Binder edits against an AsnC family transcriptional regulator

The target is an AsnC family transcriptional regulator from Psychroflexus.

Target sequence: MLDVTDKKILNILSKDARAPLKQIGNECNMSPTAVHLRVKKLEEQKIITGSKSVIDTYLLGYQTQSFIGIYFNKANIYRKVSQALYKIDEVVECNYTTGNFSLLVKVICKDNKHLTEVLSNKIQTIDGVARTETFICLEQTFTREIEF

Starting minibinder: GPHFDTIEEMRQYARDNRAEIRRQAAEQPKLGPIILNLIEQAMAALERTDDERLARRAIAHILDLWAQLQ

In silico complex, binder last:
């Protein structure tokens, strides 16, 4: 069970995975050694599963982000469609949701031409995909992690 | 491309060309339905927003997508 101190550590690390143990310790009134032991336990428990850099893909030329709802036309096809979607580099998230769509995917492309090519050549060609509805993101207003 | 001073000019331009866009999309069996869906979603956003920056992004997507039908 996570205590208040574990949640404080998680909140700091979720905002900056490179936060020094000394800084975390100062904020939590703990020694760096005590912080290290708690972080190690959180990793062993798979509560912390990893870390990565946060990258601004717009600056790298990926200027068109979209969300695509996918409808199936066959029973029992979810696994095969999701496996095919995984092979498409532009597809960066894939969610099986309630509602009218079967899948909701996030796609990152360089521009509108790239997006239409991915839709026509890579997504709508997957066996079991009936149709798609595409929502171009005009602005990512904010993104953030949940507080614990 | 066209120049717009106001959101309403952007909206009116999109409305004035909607029929031609639909006609051009109908001439392309594979790409037409895909591009038309994208354009119509962007037109709906253009009608809803009073934010000039978001409106300009919406009309820019419409024009860029329409160019693919031509």
């Amino acid at each position: 069970m996570l205590d208040v101190t574990d949640k404080k550590i998680l909140n700091i690390l979720s905002k900056d995975a490179r936060a020094p143990l000394k800084q975390i310790g100062n904020e939590c009134n703990m020694s760096p050694t005590a912080v290290h032991l708690r972080v190690k336990k959180l990793e062993e428990q798979k509560i912390i599963t990893g870390s990565k850099s946060v990258i601004d893909t717009y600056l790298l030329g990926y200027q068109t982000q979209s969300f695509i709802g996918i409808y199936f036309n066959k029973a029992n096809i979810y696994r095969k469609v999701s496996q095919a979607l995984y092979k498409i580099d532009e597809v960066v998230e894939c969610n099986y949701t309630t509602g009218n769509f079967s899948l909701l995917v996030k796609v990152i492309c360089k521009d509108n031409k790239h997006l239409t090519e991915v839709l026509s050549n890579k997504i709508q060609t997957i066996d079991g995909v009936a149709r798609t509805e595409t929502f171009i993101c005009l602005e990512q207003t904010f993104t953030r992690e949940i507080e614990f | 491309g066209p120049h717009f001073d106001t959101i309403e000019e952007m909206r009116q331009y999109a409305r004035d060309n909607r029929a031609e866009i639909r006609r051009q999309a109908a001439e392309q069996p594979k790409l037409g339905p895909i591009i038309l869906n994208l354009i119509e979603q962007a037109m709906a956003a253009l009608e809803r927003t009073d934010d000039e920056r978001l409106a300009r992004r919406a009309i820019a997507h419409i024009l860029d997508l329409w160019a693919q039908l031509q």

All structures and binding outcomes here are computed predictions, untested by experiment.

1. Do the binder edits A58→W and Q68→T improve predicted binding? No, they make it much worse. Binder A58 originally grazes target L138, while Q68 lies against target K113 and hydrogen-bonds to T116. The variant has no reliable bound structure, so crowding by tryptophan and threonine's shorter reach are only possible causes. The starting design remains the reference, the best so far.

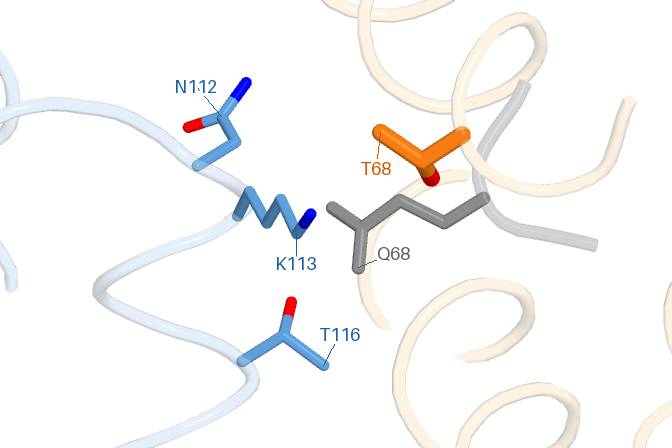
Q68→T is shown near target N112, K113 and T116, with the old side chain gray, the new one orange and target residues blue. These views use one predicted model apiece and draw its polar contacts as dashes; the text goes by what most predictions agree on, which may be fewer bonds.

2. Is it true that L38→I and A42→L change predicted binding very little? No, it improves greatly, and this variant becomes the reference. On binder helix 2, I38 keeps target T134 and I136 but gives up L115 and L119. L42 reaches target I136, where alanine had no steady contact. Covering this nonpolar strand residue plausibly helps, though neither edit is tested alone here.

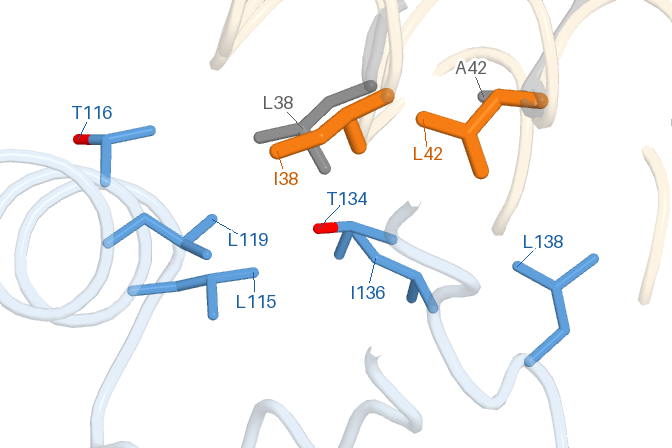
L38→I and A42→L are shown near target L115, L119, T134 and I136.

3. Is the variant with L31→N and R57→L predicted to bind more strongly or more weakly than the reference? Neither, it is about on par and is not kept. Binder N31 gains a hydrogen bond to target S120. L57 still touches target L138 but loses arginine's bond to that backbone and its salt bridge to E139. Gain and loss may cancel.

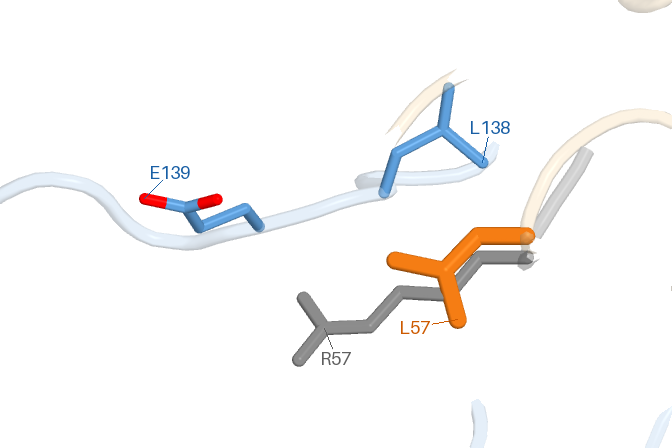
R57→L is shown near target L138 and E139.

4. Do N37→H and H61→I affect predicted binding at all? Yes, they weaken it. Binder N37 hydrogen-bonds to the backbone of target T134, and H61 to target N112. Their replacements touch target E133 and I136 respectively, but make neither bond, and several neighbouring contacts disappear. Packing alone seems a poor substitute for these polar links.

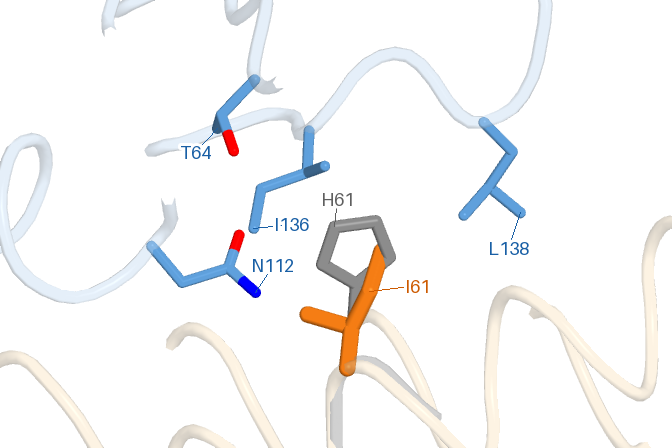
H61→I is shown near target N112 and I136.

5. Is the variant with K30→L and L65→K a poorer predicted binder than the reference? Yes, far poorer. K30, in a binder loop, hydrogen-bonds to target N121, and L65 on helix 3 rests against target N112. No dependable complex emerges to explain the result, although a leucine side chain cannot supply lysine's hydrogen bond.

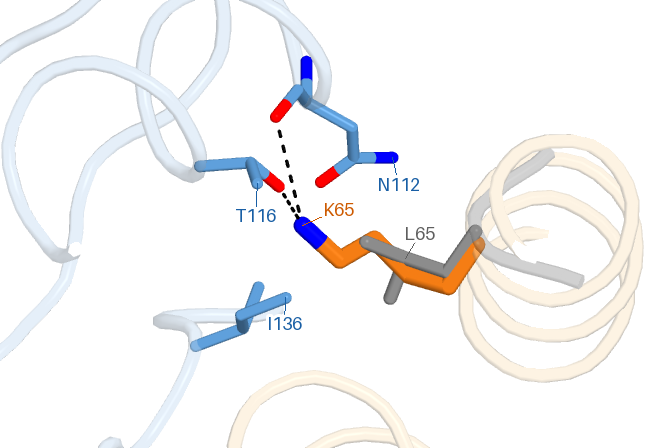
L65→K is shown near target N112, T116 and I136.

6. Are I34→H, A45→M and L65→Y expected to make the binder stick better? No, it fares much worse. Binder H34 keeps isoleucine's partners, M45 reaches target L138, and Y65 hydrogen-bonds to target N112. However, binder L42 loses target I136, and L54 loses target L138 and E139. The larger side chains may disturb the fit nearby.

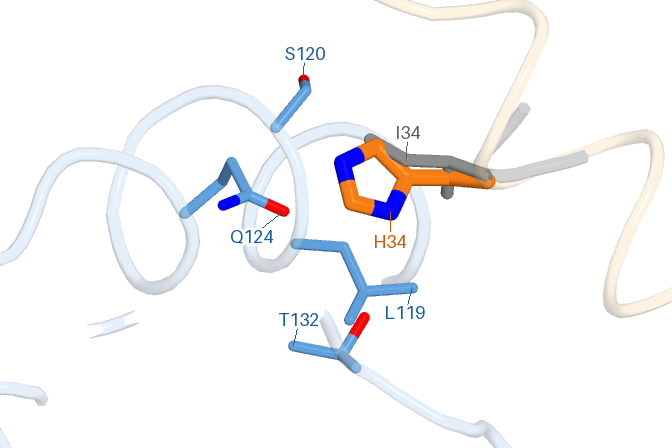
I34→H is shown near target L119, S120 and Q124.

7. Is it true that R53→K and D64→L leave predicted binding nearly unchanged? No, it deteriorates. On binder helix 3, R53 forms a salt bridge with target E139, and D64 hydrogen-bonds to target N112. Both replacements only brush those partners, so either lost link could contribute.

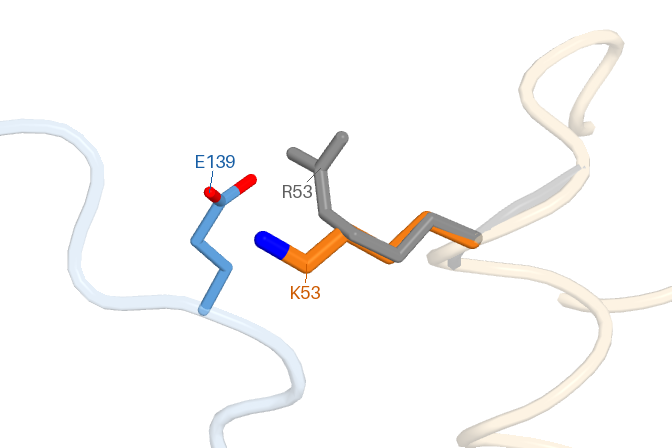
R53→K is shown near target E139.

8. Do A45→G and L65→E give a stronger or weaker predicted binder? Weaker. Binder G45 loses a faint contact with target L138. E65 hydrogen-bonds to target N112 and T116, but binder D64 loses its own bond to N112. Glycine may loosen helix 2, and burying glutamate's charge may cost more than the new bonds return.

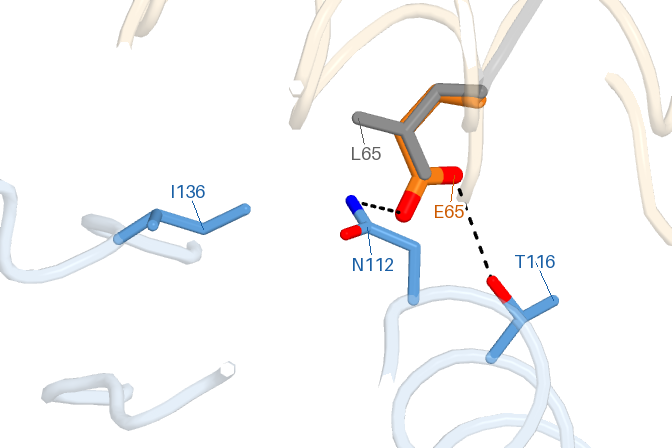
L65→E is shown near target N112, T116 and I136.

9. Do L31→Y and L42→I do anything to computed binding? Yes, they weaken it. Binder Y31 settles against target T116 and S120, which leucine only skims, while binder K30 loses S120. I42 still meets target I136. Tyrosine may displace K30, but the contacts do not clearly explain the decline.

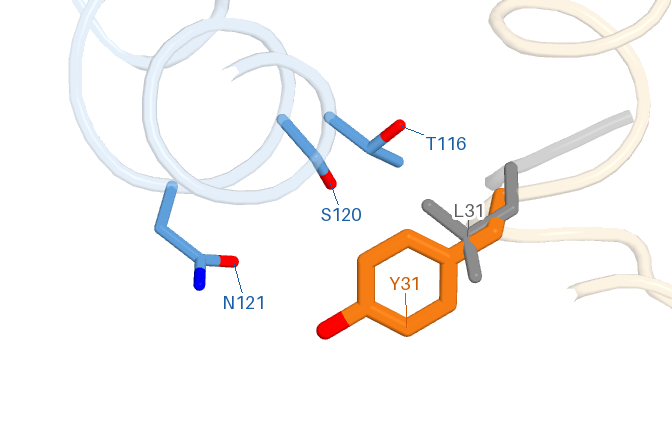
L31→Y is shown near target T116, S120 and N121.

10. Is the variant with Q41→N, L42→Q and L65→F a poorer predicted binder? No, it is better and becomes the reference. Binder N41 hydrogen-bonds to the backbone of target T134, replacing glutamine's bond to E133. F65 keeps target N112 and extends to I136, which Q42 now hardly reaches. The backbone bond, the aromatic ring or both may outweigh that loss.

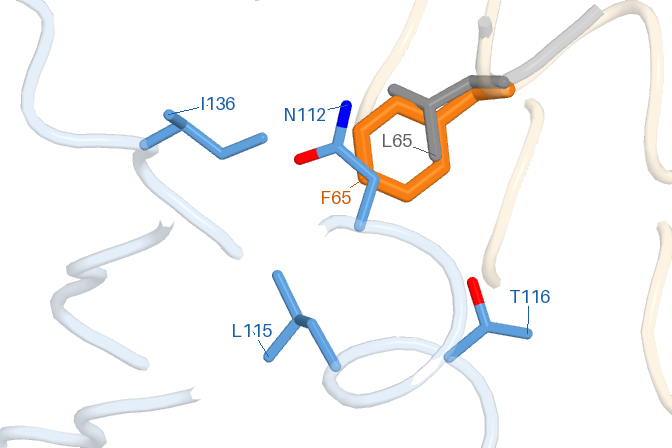
L65→F is shown near target N112, L115, T116 and I136.

11. Do L54→Y, F65→M and Q68→R improve predicted binding? No, they make it much worse. Binder Y54 hydrogen-bonds to target E139 but leaves L138, and M65 loses target I136. R68 lies against target K113 without glutamine's bond to T116. Reduced nonpolar contact and neighbouring positive charges could both hurt helix 3.

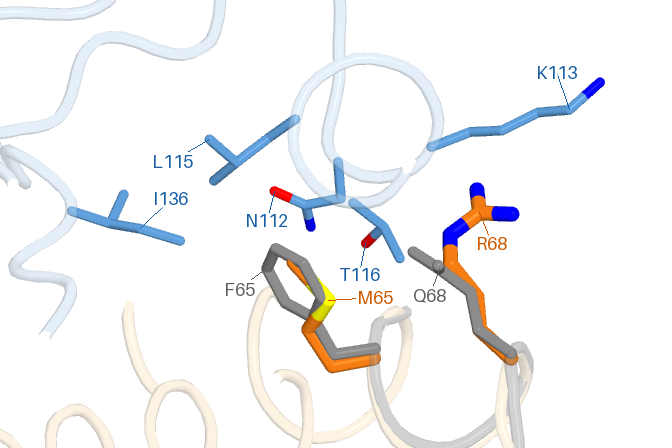
F65→M and Q68→R are shown near target N112, K113, T116 and I136.

12. Is it true that L31→N and R53→K change predicted binding very little? Yes, and the reference stays. Binder N31 again bonds to target S120, while K53 loses the salt bridge to target E139. Either these effects balance or both are small. If both are small, D64→L is the likelier cause of the decline in trial 7.

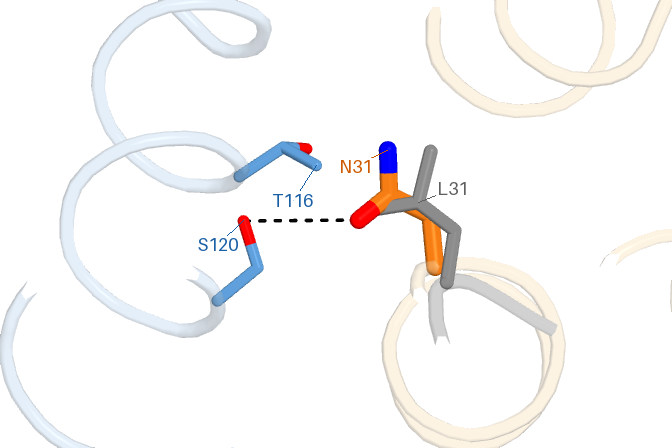
L31→N is shown near target T116 and S120.

13. Is the Q42→L variant a stronger or weaker predicted binder? Stronger, and it becomes the reference. Leucine restores close contact with target I136, and binder A58 regains target L138. This isolated edit suggests that a nonpolar side chain suits this patch better than a polar amide, and that trial 10 improved despite L42→Q.

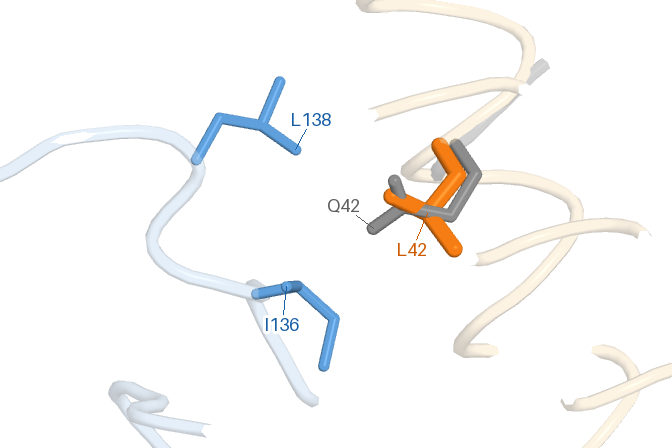
Q42→L is shown near target I136 and L138.

14. Do I38→H, F65→M and Q68→S affect modelled binding at all? Yes, they weaken it sharply. Binder H38 adds a hydrogen bond to target T134, and M65 keeps phenylalanine's partners. But S68 loses target K113 and T116, K30 loses target S120 and N121, and I34 loses target L119. Serine is probably too short, and histidine may shift helix 2.

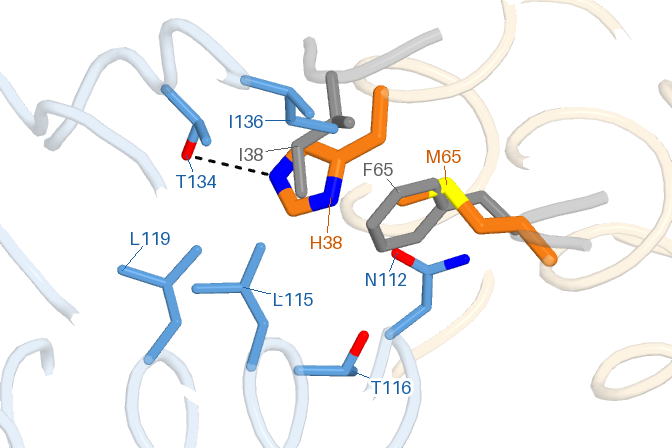
I38→H and F65→M are shown near target N112, L115, T134 and I136.

15. Is the variant with R53→K, L54→I and F65→A a poorer predicted binder? Yes, far poorer. Binder K53 loses target E139, while I54 retains leucine's contacts. A65 loses target I136 and scarcely reaches N112. Since R53→K is tolerated in trial 12, the gap left by the ring is the leading suspect.

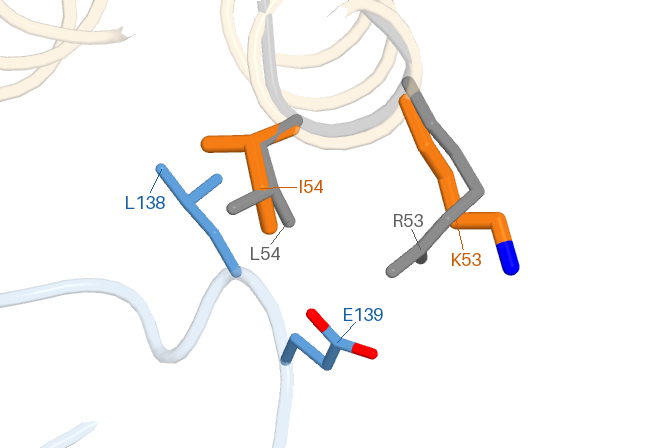
L54→I and R53→K are shown near target L138 and E139.

16. Are K30→V, I34→V and L54→R expected to tighten binding? No, they make it worse. Binder V30 loses target S120 and N121, and V34 keeps target L119 but loses S120 and Q124. R54 forms a salt bridge with target E139 but leaves L138, and binder D51 now sits near the like-charged E139. The new bridge apparently cannot offset these changes.

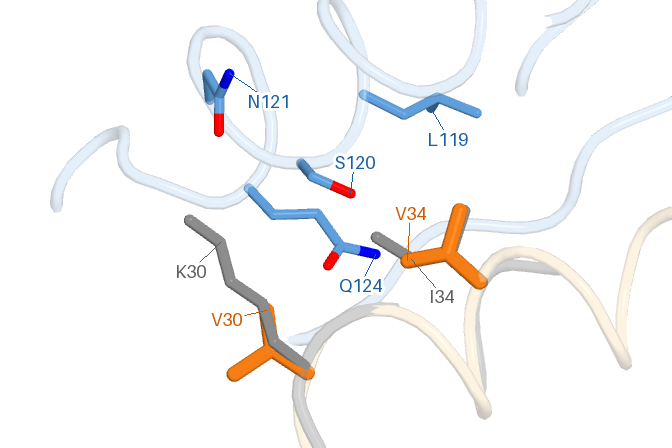
I34→V and K30→V are shown near target L119, S120, N121 and Q124.

17. Do I35→L, I38→R and A45→I give a stronger or weaker predicted binder? Much weaker. In the reference, binder I35 meets target T116, I38 covers target T134 and I136, and A45 grazes target L138. The variant cannot be placed reliably. Forcing a long, charged arginine into largely nonpolar surroundings is one plausible cause.

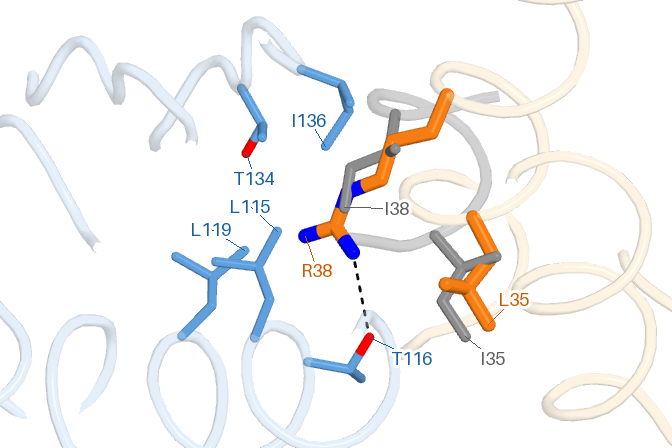
I38→R and I35→L are shown near target T116, L119, T134 and I136.

18. Is the variant with L42→K, R53→L and F65→L a poorer predicted binder? Yes, by a wide margin. Binder L42 and F65 both cover target I136 in the reference, and R53 pairs with target E139. With no trustworthy complex, the cause is uncertain, but adding charge beside I136 while removing the ring and the salt bridge could explain it.

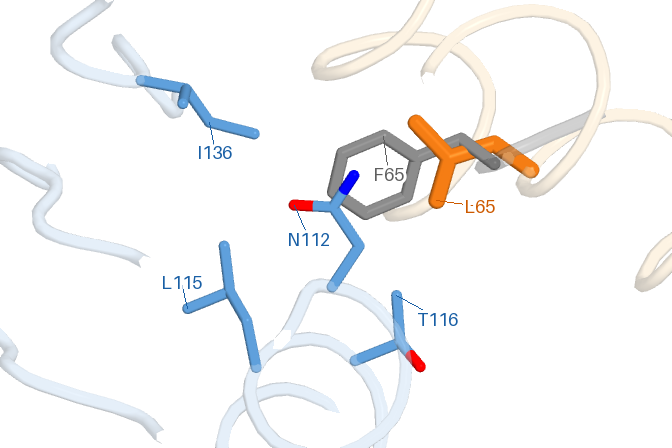
F65→L is shown near target N112, L115, T116 and I136.

The best design overall comes from trial 13. It carries L38→I, Q41→N, A42→L and L65→F, has a confidently modelled interface, and is predicted to bind far better than the starting design.

Final sequence: GPHFDTIEEMRQYARDNRAEIRRQAAEQPKLGPIILNIIENLMAALERTDDERLARRAIAHILDFWAQLQ

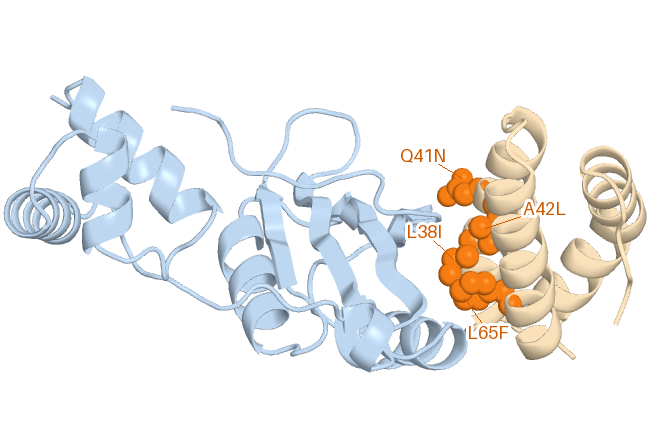
The final complex is shown with the target pale blue, the binder pale orange and the side chains that differ from the start as orange spheres.

The predictions favor a binder that surrounds target I136 with nonpolar side chains: isoleucine at binder position 38, leucine at 42 and phenylalanine at 65. Only L42 is supported by an isolated edit. Binder I34 and L54 extend this packing to target L119 and L138.

Around that core, they favor polar side chains of suitable reach: binder N37 and N41 for the backbone of target T134, H61 and D64 for target N112, Q68 for target T116, and K30 for target N121. Salt bridges to target E139 appear more negotiable. Judging from combined edits, the predictions argue against charge at binder positions 38, 42 and 65, shorter side chains at 34, 65 and 68, and new contacts that come at the expense of neighbouring ones.